# Shaping a minibinder against LacB

The starting design was a helical minibinder of 76 residues, set against the galactose-6-phosphate isomerase subunit LacB.

Target sequence: MRIAVSADERTGVADAVVDELRRRGHDPLVHGALSDDERPDWAWASERAARDVAEGRAEQGVVCCWTGTGASIAANKVAGVRAALCGDARTAEGARRWNDANVLALSLRSTSQAELEEILDAWFAAGPSEDPDDRANIDHLAEI

Starting binder sequence: MSAKEKLKDFVEVAKAKGRLDPRDVWAVVKYYAEQKGVNADDPEELLDWLRELLKDDEELYEEVKEKLEEYFRERQ

The predicted pose of the binder on its target:
């Protein structure tokens, strides 16, 4: 799967996200501080990753900053992106299952290596619910 | 946020979660040290820089130092 990845700093788990995605057989498309020739600031880096998803260059994205909140906010400004800030595996499972999230947002401050692995396991093991109420909410996001 | 402020924020959150892992500490510290031209793989150079960075916060310095020393011991 092609997965857009951004970080505004190569600190904490930033590099590990790319390594884990490759280990799991995915194709990371890197942005921000993970790329040699891009503006690293979280708003710009997150936007670039989010646009890859919205425009079909990537199937999903992972966007990172210190707290993860800025990356989540920036990604969600791109129409068609559903970014979810996840701090644990149960939240990541829910983001996929109930919200059809297509971009995972992570905190470089708060996410350990072990938590990253658990979050990614849960994220890729889960898929969107067919529940009509969940689908109606997700469809409404496209009208905002 | 400064490197000192980010290290303090990181440690406080990790402790509240009951987790302050040597590898995670090194991964955070490495980035800021290298921005200052410090070799993060050299324990003496890294800890000297860290002591200056955290000179006004002895408790934070001792916590980070302990984890970095543990990290380097595990790689021996």

The binder's first two helices and their connecting loop lay across several target loops and the start of a target helix. The first binder helix faced the target's Glu9, Trp66, Arg109 and Ser110, and the loop reached its Glu115. The second ran along target residues 9 to 12, Ser112 and Gln113. Every structure and binding outcome here was computed, and none was measured.

All mutations were in the binder. Each design was built on, and compared with, the best one so far, called the current lead.

## The two helices and the loop between them

The first design changed Val13 to Leu, Ala14 to Leu, Arg19 to Glu and Val28 to Tyr. Val13 had rested against the target's Arg109 and Ser110, while Ala14 had no lasting contact. Arg19 had formed a salt bridge with the target's Glu115, and Val28 a backbone hydrogen bond with its Thr11. The combination was predicted to diminish binding greatly, and the binder could not be placed reliably. One plausible cause was an acid facing an acid at position 19.

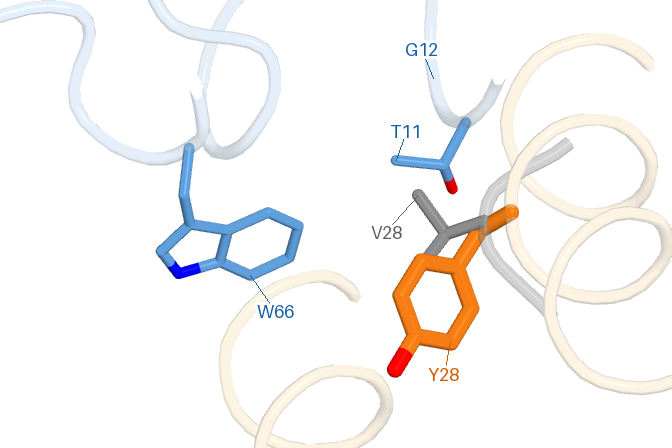
Val28 to Tyr beside the target's Thr11, Gly12 and Trp66, with the old side chain gray, the new one orange and target residues blue. These views use one predicted model apiece and draw its polar contacts as dashes; the text goes by what most predictions agree on, which may be fewer bonds.

Next came Lys6 to Tyr, Arg19 to Leu, Arg23 to His and Val28 to Gly. Lys6 had paired with the target's Glu9 and leaned on its Trp66, Arg23 had lain against its Gln113, and Arg19 and Val28 had met its Glu115 and Thr11. This was a far poorer predicted binder, with no dependable structure for the complex. Removing positive charges opposite target glutamates probably contributed.

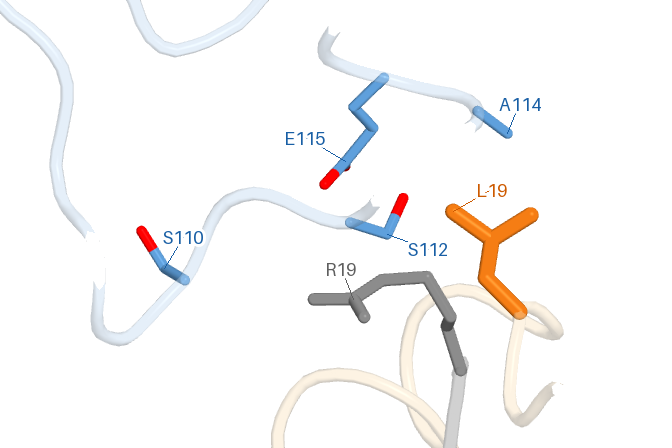
Arg19 to Leu near the target's Ser110, Ser112, Ala114 and Glu115.

Arg23 to Asn and Val28 to Asn altered only the second helix, at its contacts with the target's Gln113 and Thr11. The design was less likely to bind, by the model. Its placement was uncertain, so no new contacts could explain why.

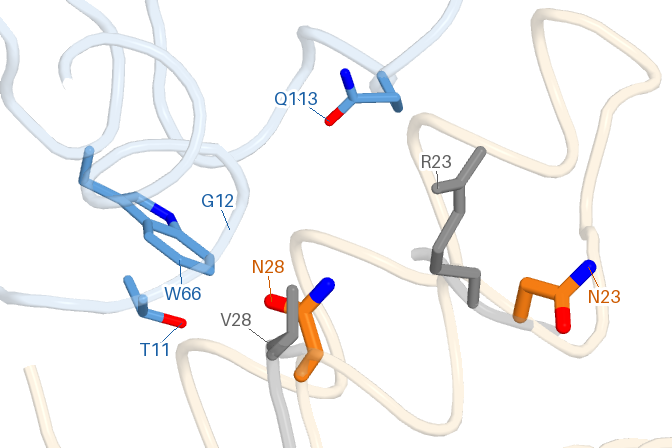
Val28 to Asn and Arg23 to Asn, with the target's Thr11, Gly12, Trp66 and Gln113.

On the first helix, Asp9 to Asn, Phe10 to Tyr and Lys17 to Met were tried together. Asp9 had hydrogen-bonded to the target's Trp66 and formed a salt bridge with its Arg109, and Phe10 had touched both. Lys17 had bonded to the target's Ser110 backbone and paired with its Glu115. A much weaker binder was expected, and no clear arrangement emerged. Methionine can supply neither of those lysine interactions, which may have mattered.

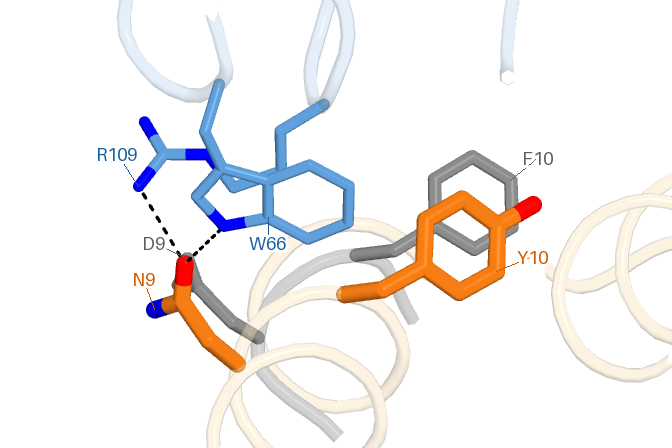
Asp9 to Asn and Phe10 to Tyr beside the target's Trp66 and Arg109.

Another design combined Lys6 to Arg, Asp9 to Gln, Asp21 to Ala and Ala27 to Ser. Lys6 had engaged the target's Glu9 and Trp66, Asp9 its Trp66 and Arg109, and Ala27 its Gly12; Asp21 had no regular partner. These mutations were predicted to boost binding greatly, and all were carried into the new lead.

Arg6 and Ser27 kept their predecessors' contacts, and Ala21 stayed clear of the target. Gln9 hydrogen-bonded to both Trp66 and Arg109, and the binder's unchanged Arg19 gained a salt bridge to the target's Glu118. Glutamine's longer reach may have helped, as may shedding negative charge near an acidic surface, but no mutation was tested alone.

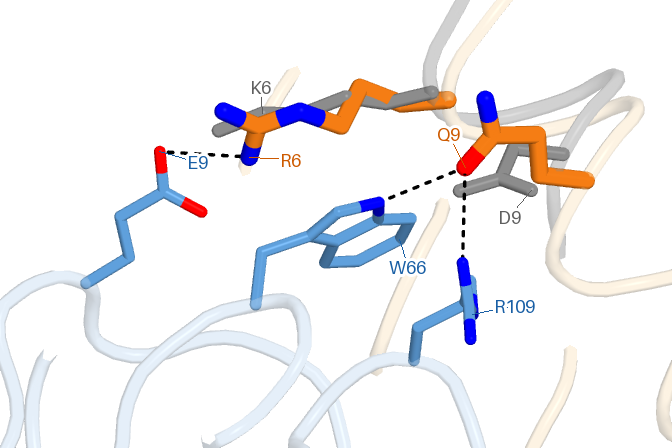
Asp9 to Gln and Lys6 to Arg, with the target's Glu9, Trp66 and Arg109.

## The contacts around the target's glutamates and Trp66

Met1 to Trp, Arg19 to Glu and Val28 to Ile followed. In the current lead, Met1 only grazed the target's Trp66, Val28 brushed its Thr11, Gly12 and Trp66, and Arg19 bridged its Glu115 and Glu118. The result was a poorer predicted binder. Trp1 settled against Trp66, and Ile28 against Gly12 and Trp66. Glu19 hydrogen-bonded to the target's Ser112 but sat close to Glu115, so repulsion and lost salt bridges likely outweighed the added packing.

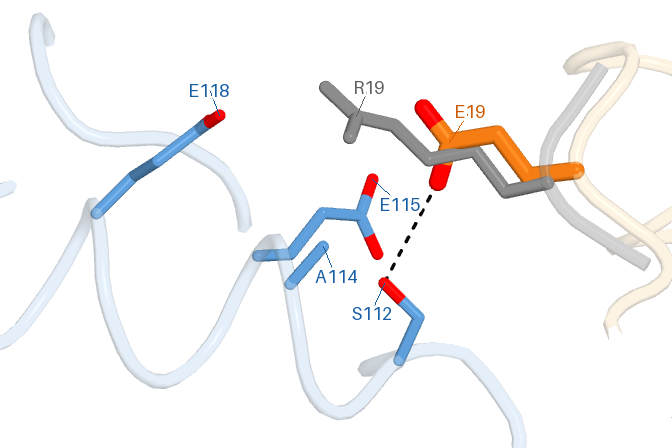
Arg19 to Glu among the target's Ser112, Ala114, Glu115 and Glu118.

Lys17 to Met and Arg19 to Leu were then joined with Tyr31 to His. Both basic residues had paired with the target's Glu115, and Tyr31 had covered its Glu9, Arg10 and Thr11. By the model, binding became far less likely, and the binder's position was unresolved. Leaving Glu115 without a positive partner was a reasonable suspect, as was the smaller ring at position 31.

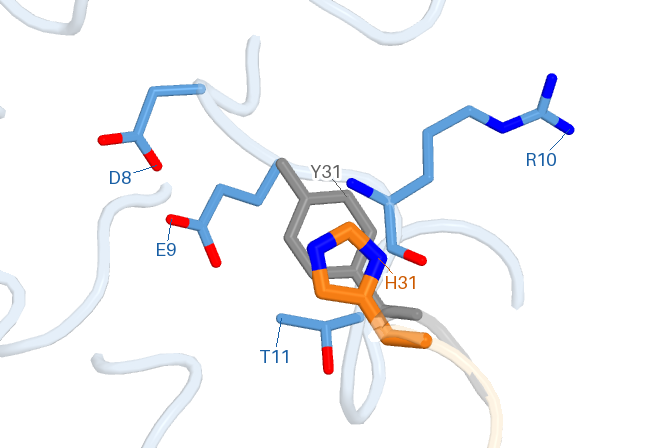
Tyr31 to His alongside the target's Asp8, Glu9, Arg10 and Thr11.

The next design carried Arg6 to Ala, Gln9 to Asn and Tyr32 to Asp. Arg6 and Tyr32 had both held the target's Glu9, while the binder's Gln9 had bonded to the target's Trp66 and Arg109. Predicted binding was sharply diminished, with no trustworthy complex. The target's Glu9 had traded its partners for an alanine and a potentially repelling acid, which could account for this.

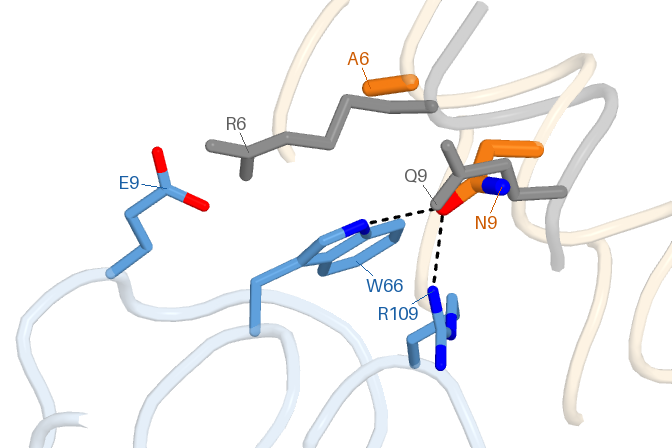
Gln9 to Asn and Arg6 to Ala, with the target's Glu9, Trp66 and Arg109.

Gln9 to Glu, Phe10 to Leu, Arg23 to Met and Asp24 to Glu spanned both helices. Gln9 and Phe10 had met the target's Trp66, with Gln9 also reaching its Arg109. Arg23 had touched the target's Gln113, while Asp24 had bonded to that residue's backbone and rested on the neighbouring Ser112. This was expected to be a much weaker binder. Without a reliable structure the cause stayed open, though offering Arg109 an acid did not rescue the set.

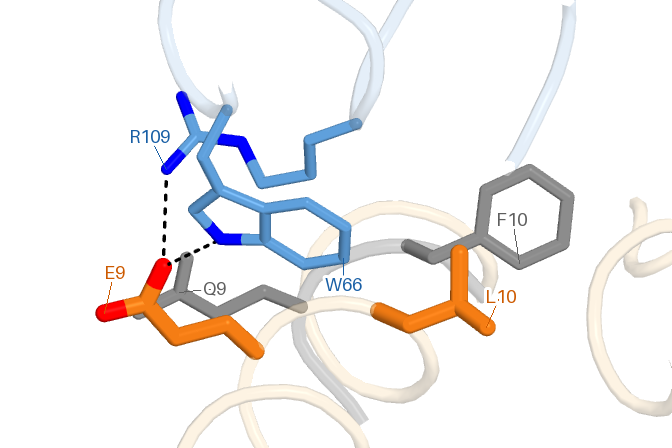
Gln9 to Glu and Phe10 to Leu beside the target's Trp66 and Arg109.

Met1 to Leu, Arg6 to Lys, Val13 to Thr and Tyr32 to Phe each roughly preserved side-chain size. Met1 had skimmed the target's Trp66, Arg6 had met its Glu9 and Trp66, Val13 its Arg109 and Ser110, and Tyr32 its Glu9. Together they made a far poorer predicted binder. Leu1 and Lys6 kept the old contacts, but Thr13 touched only Ser110, and the binder's Gln9 lost its hydrogen bond to Arg109. Phe32, lacking a hydroxyl, let go of the target's Glu9. These small losses may have added up.

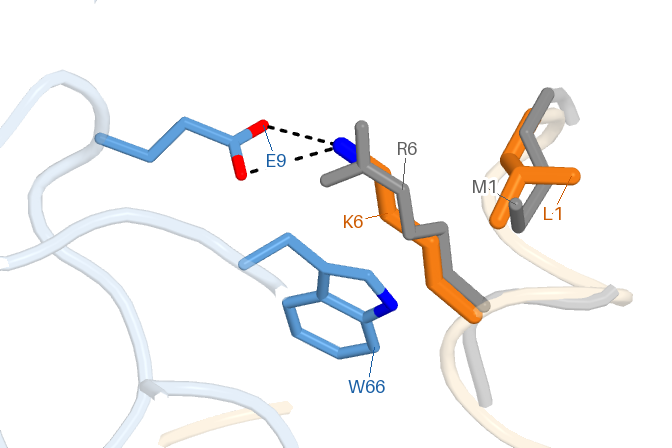
Arg6 to Lys and Met1 to Leu near the target's Glu9 and Trp66.

Phe10 to Leu returned with Arg19 to Phe and Ser27 to Leu. The original residues had faced the target's Trp66, its Glu115 and Glu118, and its Gly12, respectively. The model judged binding much less likely and settled on no position. Phenylalanine cannot form salt bridges, and leucine may have been too bulky for the close approach to Gly12.

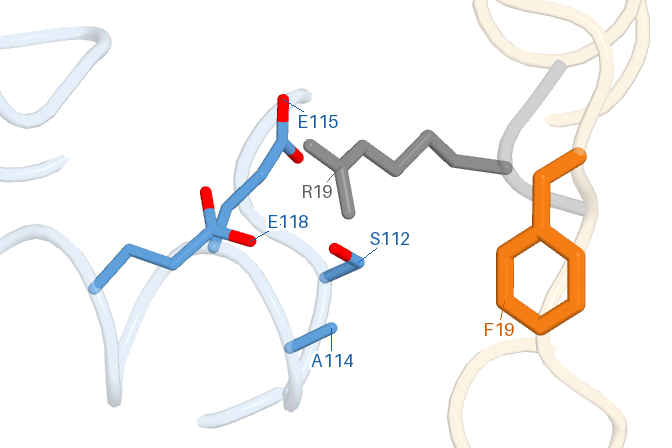
Arg19 to Phe, with the variant laid onto the earlier design's pose, near the target's Ser112, Glu115 and Glu118.

Phe10, Val13 and Lys17 were then each changed to Glu, and Val28 to Asn. The first three had lined the target's Trp66, Arg109, Ser110 and Glu115, while Val28 had lightly touched its Thr11, Gly12 and Trp66. A large drop in binding was predicted, and the complex was poorly defined. The acids probably spoiled nonpolar packing and repelled Glu115.

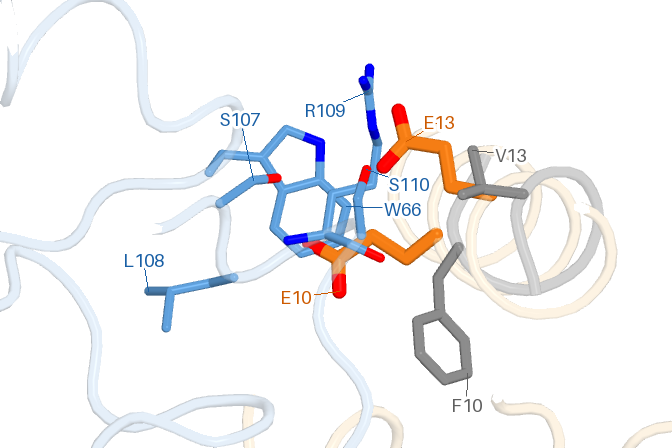
Phe10 to Glu and Val13 to Glu, superimposed on the earlier design's pose, with the target's Trp66, Leu108, Arg109 and Ser110.

## The connecting loop and the second helix

Arg19 to His, Arg23 to Glu, Asp24 to Asn and Ser27 to Asp came next. Arg19 had bridged the target's Glu115 and Glu118, Arg23 and Asp24 had met its Gln113, and Ser27 its Gly12. The design was expected to bind far more weakly and could not be positioned with any certainty. Histidine is shorter than arginine and mostly neutral, so it was probably a poor substitute beside the glutamates.

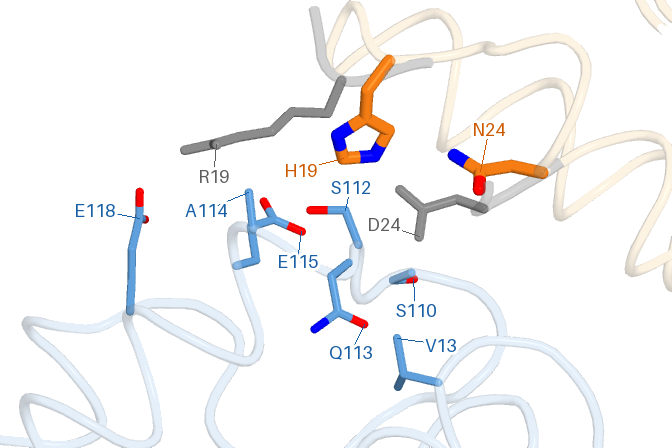
Arg19 to His and Asp24 to Asn near the target's Ser112, Gln113, Glu115 and Glu118.

Arg23 to Gln and Asp24 to Pro changed the neighbours that had lain against the target's Ser112 and Gln113. The pair was predicted to diminish binding severely, leaving no credible placement. Proline's side chain cannot accept a hydrogen bond from the Gln113 backbone, and it may also have distorted the binder's helix.

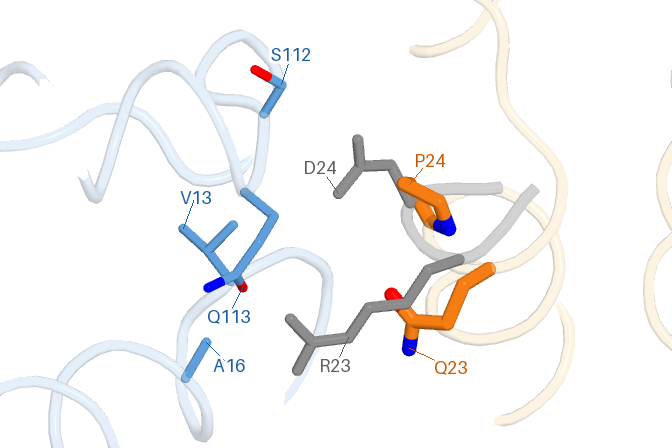
Asp24 to Pro and Arg23 to Gln, with the target's Val13, Ala16, Ser112 and Gln113.

Arg6 to Gln, Arg19 to Ala, Arg23 to Gln and Tyr32 to Met followed. Arg6 and Tyr32 had held the target's Glu9, Arg19 its Glu115 and Glu118, and Arg23 had touched its Gln113. This design was a poorer predicted binder. Gln6 still lay on the target's Trp66 but offered Glu9 only a neutral hydrogen bond. Gln23 scarcely reached Gln113, and Ala19 and Met32 made no lasting contact. Weaker anchoring at the target's acidic patches was the likely reason.

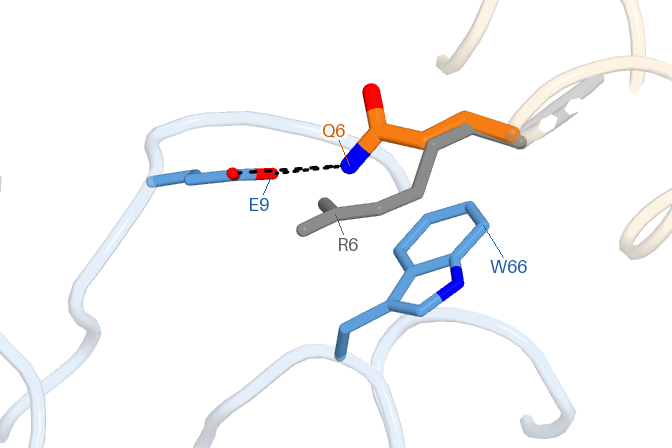
Arg6 to Gln beside the target's Glu9 and Trp66.

Val28 to Ile was paired with Tyr32 to Leu. Val28 had loosely touched the target's Thr11, Gly12 and Trp66, and Tyr32 had hydrogen-bonded to its Glu9. Binding was much less likely, by the model, and no firm arrangement appeared. As with earlier replacements of Tyr32, losing the hydroxyl may have contributed.

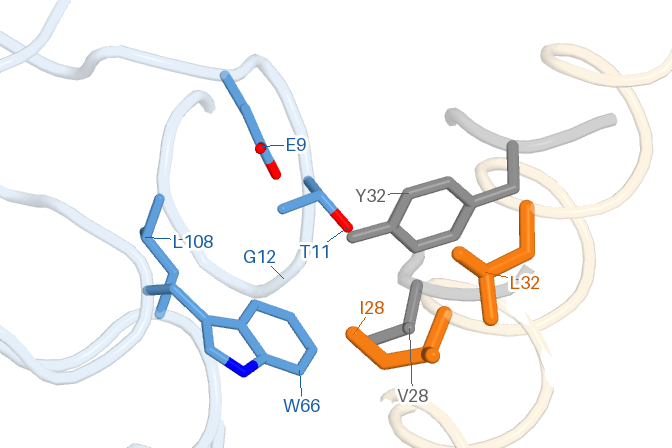
Val28 to Ile and Tyr32 to Leu, with the target's Glu9, Thr11, Gly12 and Trp66.

## The surface from Thr11 and Trp66 to Ser110

Met1 to Arg and Val28 to His replaced residues with only glancing contacts, Met1 with the target's Trp66 and Val28 with its Thr11, Gly12 and Trp66. The design was expected to be a stronger binder and became the current lead. Arg1 had no regular partner, and the binder's Gln9 lost its bond to the target's Arg109. His28, however, nestled against Gly12 and Trp66 and hydrogen-bonded to the target's Thr11 and Leu108 backbone. A compact ring that both packs and bonds seemed the likelier source of the gain, though it was not tested alone.

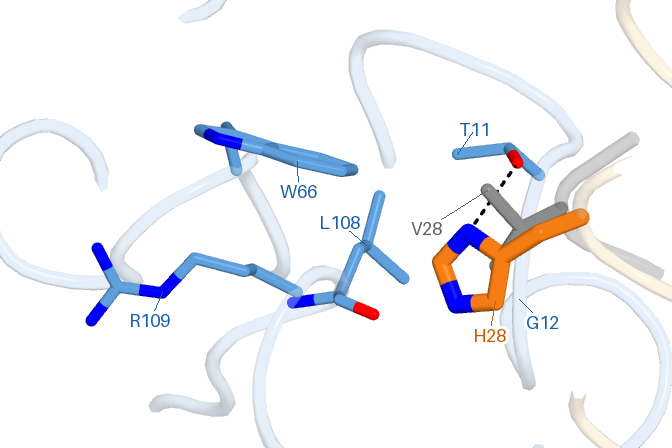
Val28 to His among the target's Thr11, Gly12, Trp66, Leu108 and Arg109.

Val13 to Ile, Arg23 to Val and Trp26 to Tyr were added to that lead. Val13 had rested on the target's Arg109 and Ser110, Arg23 by now hydrogen-bonded to its Gln113, and Trp26 had no persistent contact. The set was predicted to boost binding and was carried forward.

Ile13 kept valine's partners, and the binder's Gln9 regained its bond to Arg109. Val23 only brushed Gln113, and Tyr26 stayed off the target. The slightly larger isoleucine may have seated Arg109 better. Arg23 proved dispensable here, suggesting that earlier losses involving it owed more to the accompanying mutations.

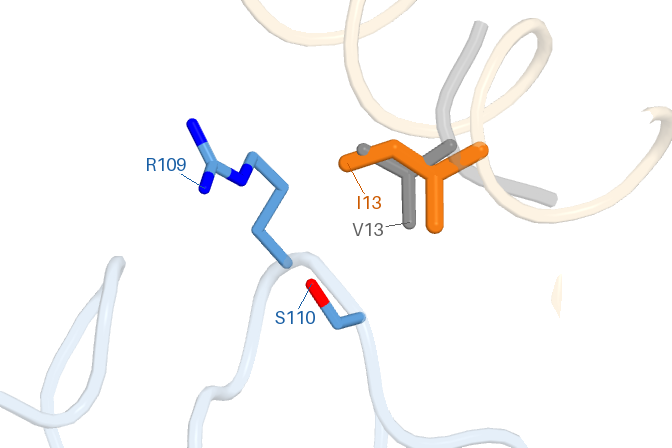
Val13 to Ile against the target's Arg109 and Ser110.

Arg19 to Glu, His28 to Tyr and Leu47 to Phe were also tried. Arg19 had bridged the target's Glu115 and Glu118, His28 had engaged its Thr11, Gly12, Trp66 and Leu108, and Leu47, in the third helix, had no steady partner. A far poorer predicted binder resulted. Tyr28 packed against Gly12, Trp66 and Leu108 and bonded to the target's Leu108 and Arg109 backbones, but lost Thr11. Phe47 remained uninvolved. Glu19 again sat near Glu115, making the charge reversal the likeliest cause.

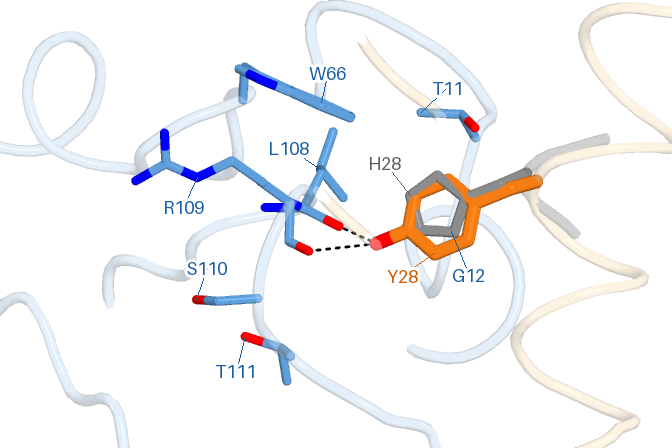
His28 to Tyr, with the target's Thr11, Gly12, Trp66, Leu108 and Arg109.

## The interface as a whole

The best design overall was the lead that gained Ile13, Val23 and Tyr26. It also carried Arg1, Arg6, Gln9, Ala21, Ser27 and His28. It was a far better predicted binder than the start, with a confidently modelled interface.

Final binder sequence: RSAKERLKQFVEIAKAKGRLAPVDVYSHVKYYAEQKGVNADDPEELLDWLRELLKDDEELYEEVKEKLEEYFRERQ

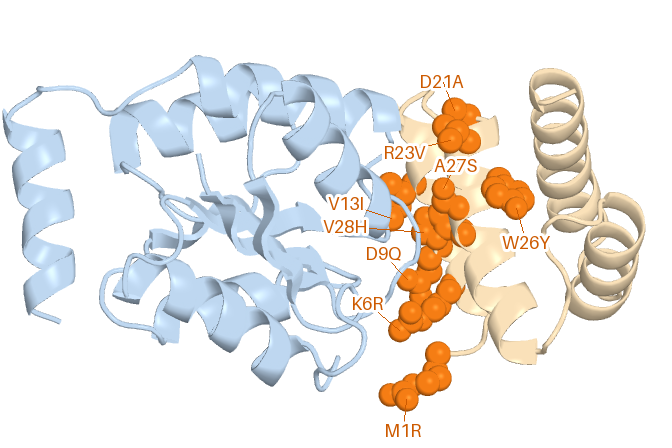
The final complex, with the target pale blue, the binder pale orange and side chains that differ from the start as orange spheres.

Since mutations always came in groups, each preference was an inference. The predictions favored positive binder side chains opposite the target's acids: Arg6 at Glu9, Lys17 at Glu115, and Arg19 at Glu115 and Glu118. Every design that replaced Lys17 or Arg19 fared worse.

On the first helix, they favored a long, neutral hydrogen-bonding Gln9 between the target's Trp66 and Arg109, and a branched, nonpolar Ile13 against its Arg109 and Ser110. On the second, they favored Asp24 at the target's Gln113 backbone, a small Ser27 over its Gly12, a compact polar His28 between its Thr11 and Leu108, and an aromatic Tyr31 across its residues 9 to 11. Binder position 23 did not need arginine.

The predictions argued against acids or nonpolar residues at binder positions 17 and 19, proline at 24 and bulk at 27. They also favored keeping the binder's Phe10 and Tyr32: neither was among the final design's main contacts, but no design that replaced either improved on its lead.